# Reshaping a minibinder against leucine–tRNA ligase

A tyrosine flanked by two isoleucines marks the site, a patch of strands and loop that also carries several lysines. The target is leucine–tRNA ligase from a gammaproteobacterium, possibly just one domain of it.

Target sequence: MWNQLGNQNIIIDVEWPEADESLLEKKSIEIAIQINGKLRGQITVDSNLPQIEIEKIAKEQENIRKYIEGKDTKKIIYIDKKLLNFVI

Starting binder, a helical protein of 75 residues: GLSDEEILEEYEEENGNAFAKIAIEALKNGDVELLKTVADKYKEIVENNGDDDEDIKAFYELLKIAYERLKKKNQ

The two are predicted to dock like this:
Amino acid sequence: MWNQLGNQNIIIDVEWPEADESLLEKKSIEIAIQINGKLRGQITVDSNLPQIEIEKIAKEQENIRKYIEGKDTKKIIYIDKKLLNFVI
Amino acid sequence: GLSDEEILEEYEEENGNAFAKIAIEALKNGDVELLKTVADKYKEIVENNGDDDEDIKAFYELLKIAYERLKKKNQ
Repeated sequence: MWNQLGNQNIIIDVEWPEADESLLEKKSIEIAIQINGKLRGQITVDSNLPQIEIEKIAKEQENIRKYIEGKDTKKIIYIDKKLLNFVI
Repeated sequence: GLSDEEILEEYEEENGNAFAKIAIEALKNGDVELLKTVADKYKEIVENNGDDDEDIKAFYELLKIAYERLKKKNQ
């Protein structure tokens, strides 16, 4: 049943967000992700995201997760909208 | 020799360090407060990594020098 080719009406086609949602000025930004001062990746996110959401997205990246999985993060360093660094 | 901006550009190209990229932006714009922020935030990495990484310590020294020169230039 869960097959993209034989499916049905997974209501994606009719869920186009036509409403402006008052976000007429959506701006994506690129944030560098570093671990212990070394560049390990980057993410592109909505410029309005708070730090905690940016941290969640960064931790989901494979290049980041493999370094931090199973380790304690000692500190998270953030330069607003530019750079997130995990100290492990 | 090279200017602080040129040294940081070379460092960013060789190492891919996003702190260097932000420091270069601060130098180009004369933004003393941003450069101070970069240096202060990088100091936290130095303090948590101890003495085991000479590249981290050397880059922090570069940031401090660049900050002090920009601060004097803007006074």

All structures and binding outcomes here were computed, not measured. Every change was made in the binder, and each variant was built on and compared with the reference, the best design up to that point.

## Variant 1

The binder received valine in place of Asn17, threonine in place of Phe19, aspartate in place of Glu25 and alanine in place of Glu44. On the target, Asn17 had grazed Gln34 and Gly37, and Phe19 had rested against Gln34, Ile79, Leu83 and Asn85. The glutamates had formed salt bridges to its Lys82 and Lys75, respectively.

Following these changes, the binder was predicted to bind far more weakly. No reliable complex emerged. Losing the aromatic ring may have mattered, but no change was tested alone.

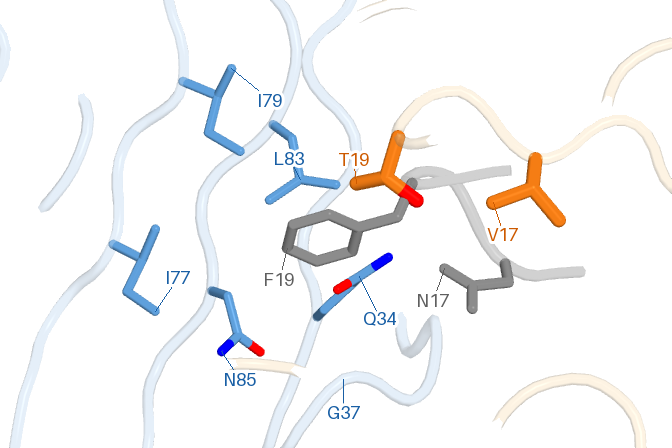
Threonine in place of Phe19 and valine in place of Asn17 near the target's Gln34, Ile79 and Leu83, with old side chains gray, new ones orange and target residues blue. In every panel, a dashed line is a polar contact in that particular model; some don't hold up in repeat predictions, and the text doesn't count them.

## Variant 2

This variant had arginine in place of Glu25, aspartate in place of both Lys41 and Asn48, and glutamine in place of Asn49. Besides Glu25's salt bridge, this involved Lys41's contact with the target's Ile77 and Ile79, Asn48's with Val87, and Asn49's faint touch on Asn36 and Val87.

Against the target, the set made for a much worse predicted binder. Its placement was uncertain. Arginine facing a lysine and aspartate beside isoleucines were both plausible liabilities.

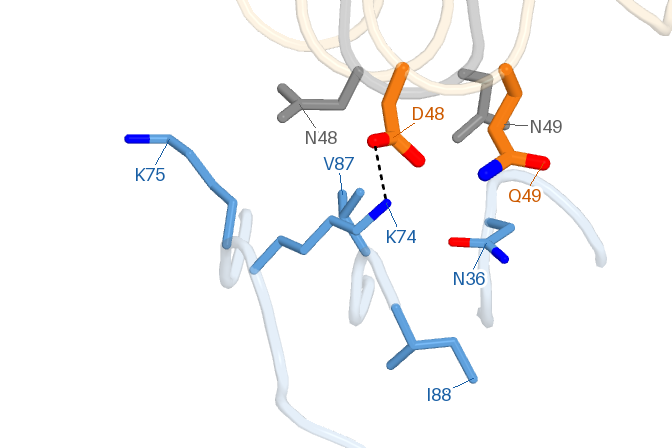
Aspartate in place of Asn48 and glutamine in place of Asn49, near the target's Asn36, Lys75 and Val87.

## Variant 3

The changes were tyrosine in place of Ala18, arginine in place of Lys41 and glutamate in place of Ile45. Ala18 had touched the target's Leu83 and hydrogen-bonded through its backbone to Gln34. Lys41 had lain across the isoleucines, and Ile45 against the target's Asn36, Gly37, Ile77 and Asn85.

The computed outcome was a large loss of binding, without a dependable pose. Crowding at position 18 or a buried charge at 45 could have been responsible.

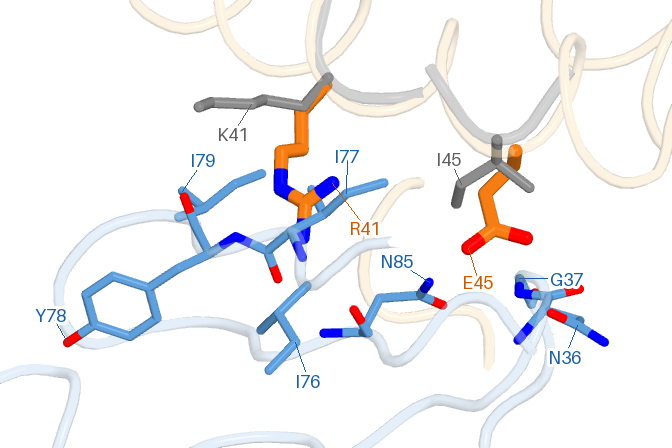
Glutamate in place of Ile45 and arginine in place of Lys41, overlaid on the earlier pose near the target's Gly37, Ile77 and Ile79.

## Variant 4

Here the binder took methionine in place of Gly16, phenylalanine in place of Lys41, glutamine in place of Asn49 and glutamate in place of Asp55. Apart from Lys41, these residues had only brushed the target: Gly16 at Gln34 and Leu39, Asn49 at Asn36 and Val87, and Asp55 at Lys38.

The predicted binding outlook was strongly negative. With no trustworthy complex, contacts could not explain why.

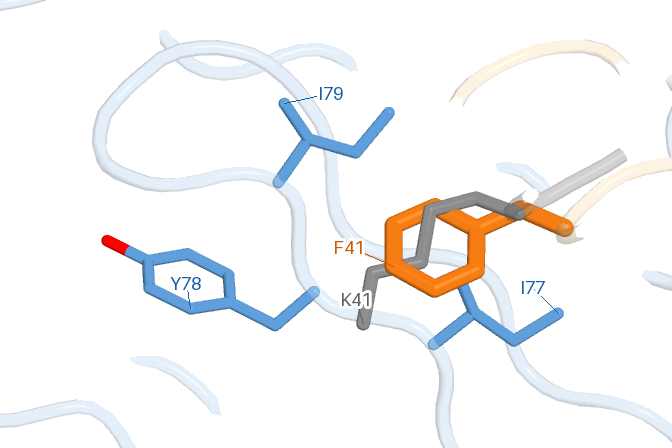
Phenylalanine in place of Lys41, beside the target's Ile77, Tyr78 and Ile79.

## Variant 5

This variant carried serine in place of Phe19, proline in place of Glu25, valine in place of Ile45 and phenylalanine in place of Ile56. The first three had been established interface residues, while Ile56 had skimmed the target's Asn36.

Compared with the reference, these changes produced far looser predicted binding. The binder found no convincing position, perhaps because smaller side chains left gaps and proline strained the second helix.

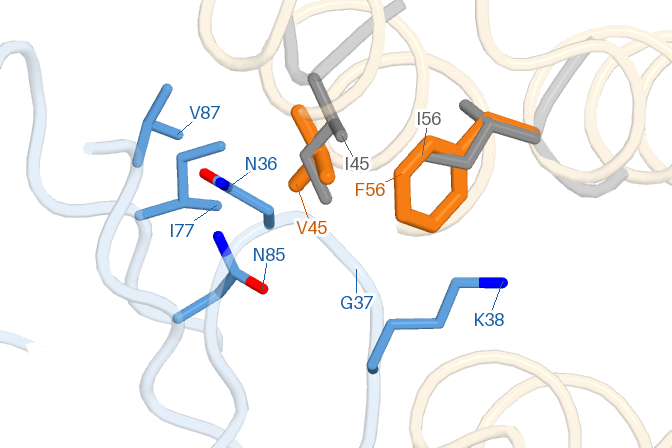
Valine in place of Ile45 and phenylalanine in place of Ile56, overlaid on the earlier pose near the target's Asn36, Gly37 and Ile77.

## Variant 6

Next came methionine in place of Gly16, glutamine in place of Ala18, and serine in place of both Phe19 and Asn49. Ala18 and Phe19 had shared the target's Gln34 and Leu83; the other two had been marginal.

Introducing these changes gave much looser binding in the prediction, and no credible pose. A small polar residue at 19 again accompanied a steep loss, though never in isolation.

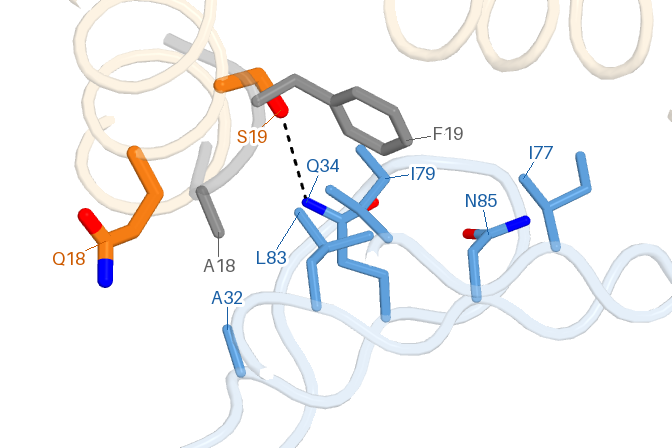
Serine in place of Phe19 and glutamine in place of Ala18, near the target's Gln34, Ile79 and Leu83.

## Variant 7

The only change was phenylalanine in place of Glu14, a first-helix residue with no lasting target contact.

Following it, the binder was predicted to bind about as strongly as before. The ring also stayed clear of the target, presumably leaving it nothing to contribute.

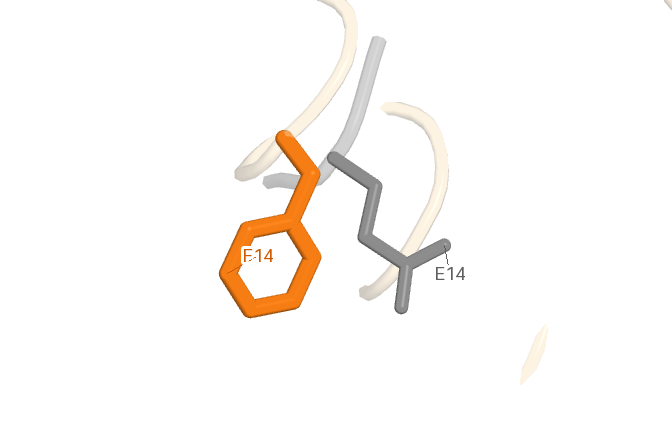
Phenylalanine in place of Glu14, with no target residue near enough to draw.

## Variant 8

This variant had leucine in place of Ile45, which had sat in the third helix against the target's Asn36, Gly37, Ile77 and Asn85.

The swap made for a better predicted binder, and it became the reference. Leucine kept only Asn36 and Gly37. Elsewhere, the binder's Leu34 reached the target's Lys82, while Phe19 lost the target's Gln34. These contacts did not clearly explain the gain; leucine's greater helix preference may have helped.

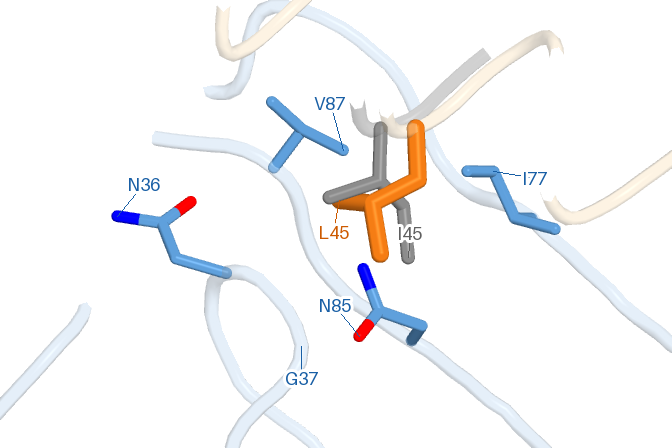
Leucine in place of Ile45, near the target's Asn36, Gly37 and Ile77.

## Variant 9

The binder received tyrosine in place of Asn48, methionine in place of Asn49 and glutamate in place of Asp55. In the new reference, Asn48 had touched the target's Lys75, Asn49 had grazed Asn36, and Asp55 had lacked a consistent partner.

The outcome was a predicted gain in binding, and all three changes were kept. Tyr48 spread across the target's Lys74, Lys75 and Val87, Met49 settled against Asn36, and Glu55 stayed unpaired. Leu45 picked up the target's Ile77, while Phe19 lost Asn85 and Glu44 lost its close packing with Lys75. Larger side chains probably covered more nonpolar surface, including the lysines' hydrocarbon stems.

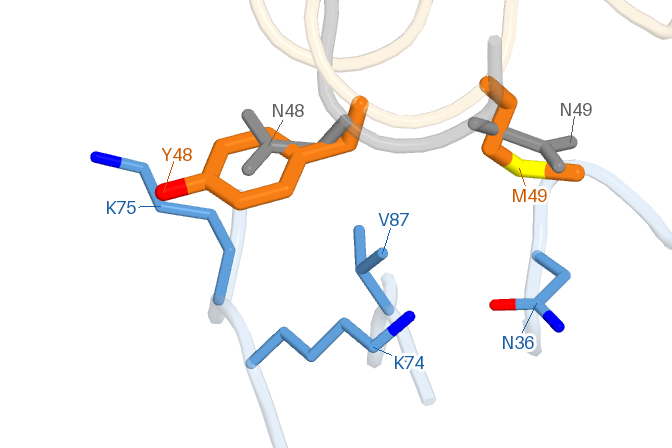
Tyrosine in place of Asn48 and methionine in place of Asn49, near the target's Asn36, Lys74, Lys75 and Val87.

## Variant 10

The changes were proline in place of Leu2, asparagine in place of Gly30, and arginine in place of both Lys36 and Lys41. Only Lys41 had regularly touched the target, at Ile77 and Ile79.

The modelled binding outlook was positive, and this variant became the reference. Arg41 retained both isoleucines and added a hydrogen bond to the backbone of the target's Tyr78, while the other new residues stayed off the interface. That bond was a likely contributor, although arginine was not tested alone and had not rescued variant 3.

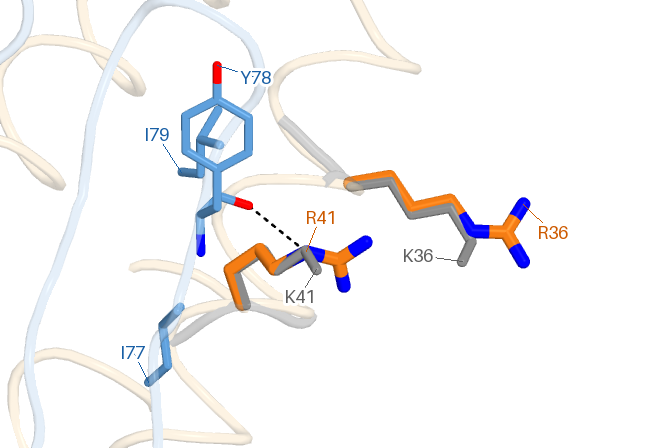
Arginine in place of Lys41 and Lys36, with the target's Ile77, Tyr78 and Ile79.

## Variant 11

This variant had methionine in place of Glu44, phenylalanine in place of Leu45 and arginine in place of Glu55. Glu44 had paired with the target's Lys75 and touched Ile77, Leu45 had met Gly37 and Ile77, and Glu55 had by now formed a salt bridge to Lys38.

Compared with the reference, the set produced roughly equivalent predicted binding and was not adopted. Both salt bridges disappeared, but Met44 kept the target's Ile77, and Phe45 additionally reached Asn36, Asn85 and Val87. Extra packing may have offset the lost charge pairs.

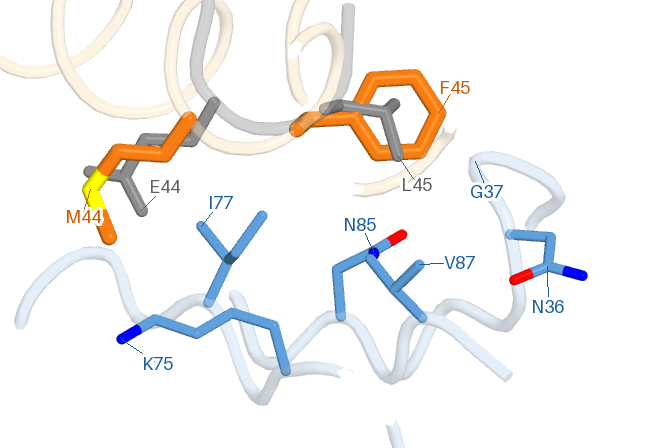
Phenylalanine in place of Leu45 and methionine in place of Glu44, near the target's Gly37, Lys75 and Ile77.

## Variant 12

The binder took leucine in place of Gly16, tyrosine in place of Ile22, glutamine in place of Tyr48 and serine in place of Met49. On the target, Gly16 had brushed Gln34 and Leu39, Ile22 had leaned on Lys82 and Leu83, Tyr48 had covered Lys74, Lys75 and Val87, and Met49 had met Asn36.

Introducing these changes gave far looser modelled binding. Leu16 and Tyr22 gained hydrogen bonds to the target's backbone at Leu39 and Lys82. However, Gln48 lost Lys74, Ser49 disengaged, and Arg41 lost its bond to Tyr78. The new bonds apparently could not compensate.

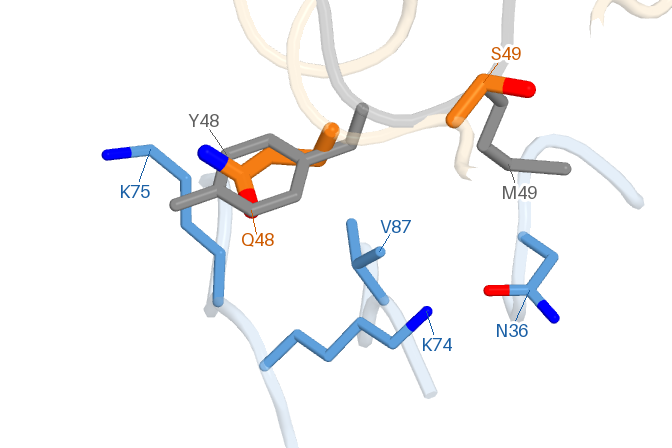
Glutamine in place of Tyr48 and serine in place of Met49, near the target's Asn36, Lys74, Lys75 and Val87.

## Variant 13

The single change was methionine in place of Phe19, whose ring had spanned the target's Ile79 and Leu83.

Following this change, the binder was expected to bind more weakly. Met19 held only Leu83, and the binder's Val38 also lost Ile79, although Gly16 gained a backbone bond to the target's Leu39. A flexible chain seemingly filled this hydrophobic patch less well than a flat ring.

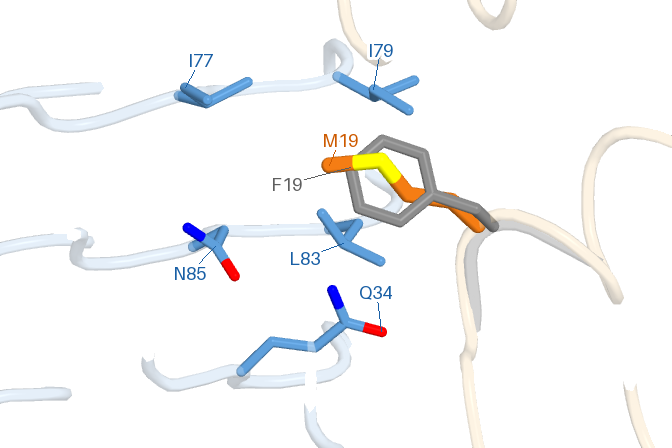
Methionine in place of Phe19, near the target's Ile79 and Leu83.

## Variant 14

Here the changes were tyrosine in place of Phe19, aspartate in place of Glu25 and leucine in place of Glu44. Phe19 had covered the target's Ile79 and Leu83, and the glutamates had paired with Lys82 and Lys75.

Against the target, these made for an essentially unchanged binder in the prediction, so the reference stayed. Tyr19 kept the ring's contacts, reached the target's Gln34 and hydrogen-bonded to Asn85. Leu44 still touched Ile77, but both salt bridges were gone. Gains and losses may have cancelled.

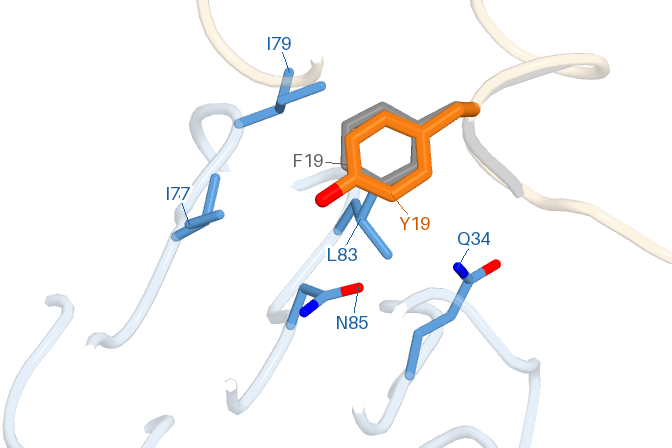
Tyrosine in place of Phe19, near the target's Gln34, Ile79, Leu83 and Asn85.

## Variant 15

This variant had glutamate in place of Thr37, which had lightly touched the target's Ile79.

The computed outcome was no real change in binding, and the reference was retained. Glu37 only skimmed the target's Tyr78 and Ile79. Ile22 gained contact with Ile79 while Arg41 lost its backbone hydrogen bond, suggesting that this bond was not indispensable.

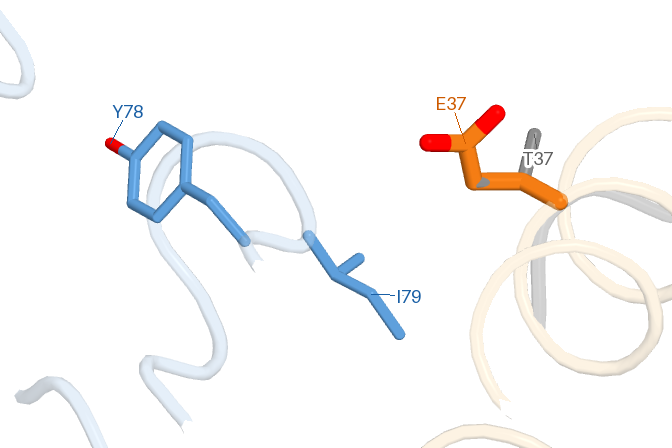
Glutamate in place of Thr37, near the target's Tyr78 and Ile79.

## Variant 16

The binder received glutamate in place of Asn17, leucine in place of Ile22, glutamine in place of Arg41 and asparagine in place of Tyr48. On the target, Asn17 had grazed Gln34 and Gly37, Ile22 had met Lys82 and Leu83, Arg41 had engaged Ile77 through Ile79, and Tyr48 had covered Lys74, Lys75 and Val87.

The predicted binding outlook was sharply negative, with no reliable complex. Shortening positions 41 and 48 together plausibly removed too much contact, though the other changes could have contributed.

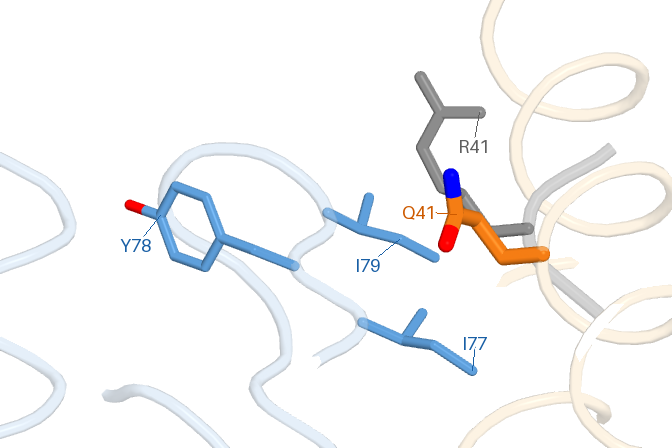
Glutamine in place of Arg41, beside the target's Ile77, Tyr78 and Ile79.

## What this target wants

The best design was variant 10, predicted to bind far better than the start, with a confidently modelled interface. It carried Pro2, Asn30, Arg36, Arg41, Leu45, Tyr48, Met49 and Glu55.

Final sequence: GPSDEEILEEYEEENGNAFAKIAIEALKNNDVELLRTVADRYKELVEYMGDDDEEIKAFYELLKIAYERLKKKNQ

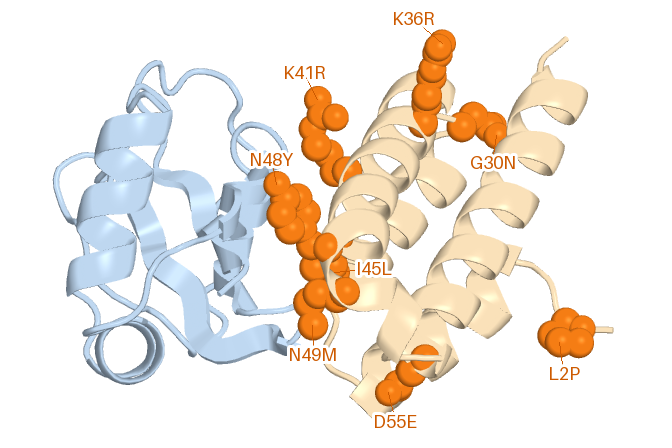
The final complex, with the target pale blue, the binder pale orange and side chains differing from the start as orange spheres.

The predictions favored covering the target's hydrophobic strands with the binder's second and third helices. Position 19 wanted an aromatic ring over the target's Ile79 and Leu83, with Ile22 alongside. Position 41 suited a long, positive side chain across the target's Ile77 and Ile79, with arginine able to reach the Tyr78 backbone. Leucine was preferred to isoleucine at 45, an advantage shown in isolation. Bulky Tyr48 and Met49 were favored as part of a group, covering the target's Lys74, Lys75, Val87 and Asn36.

Glutamates at 25, 44 and 55 paired with the target's Lys82, Lys75 and Lys38, but appeared replaceable when other contacts grew. The predictions argued against giving up the ring at 19. More tentatively, since these changes came in groups, they disfavored shortening 41, 48 or 49 and placing acidic residues at 41 or 45.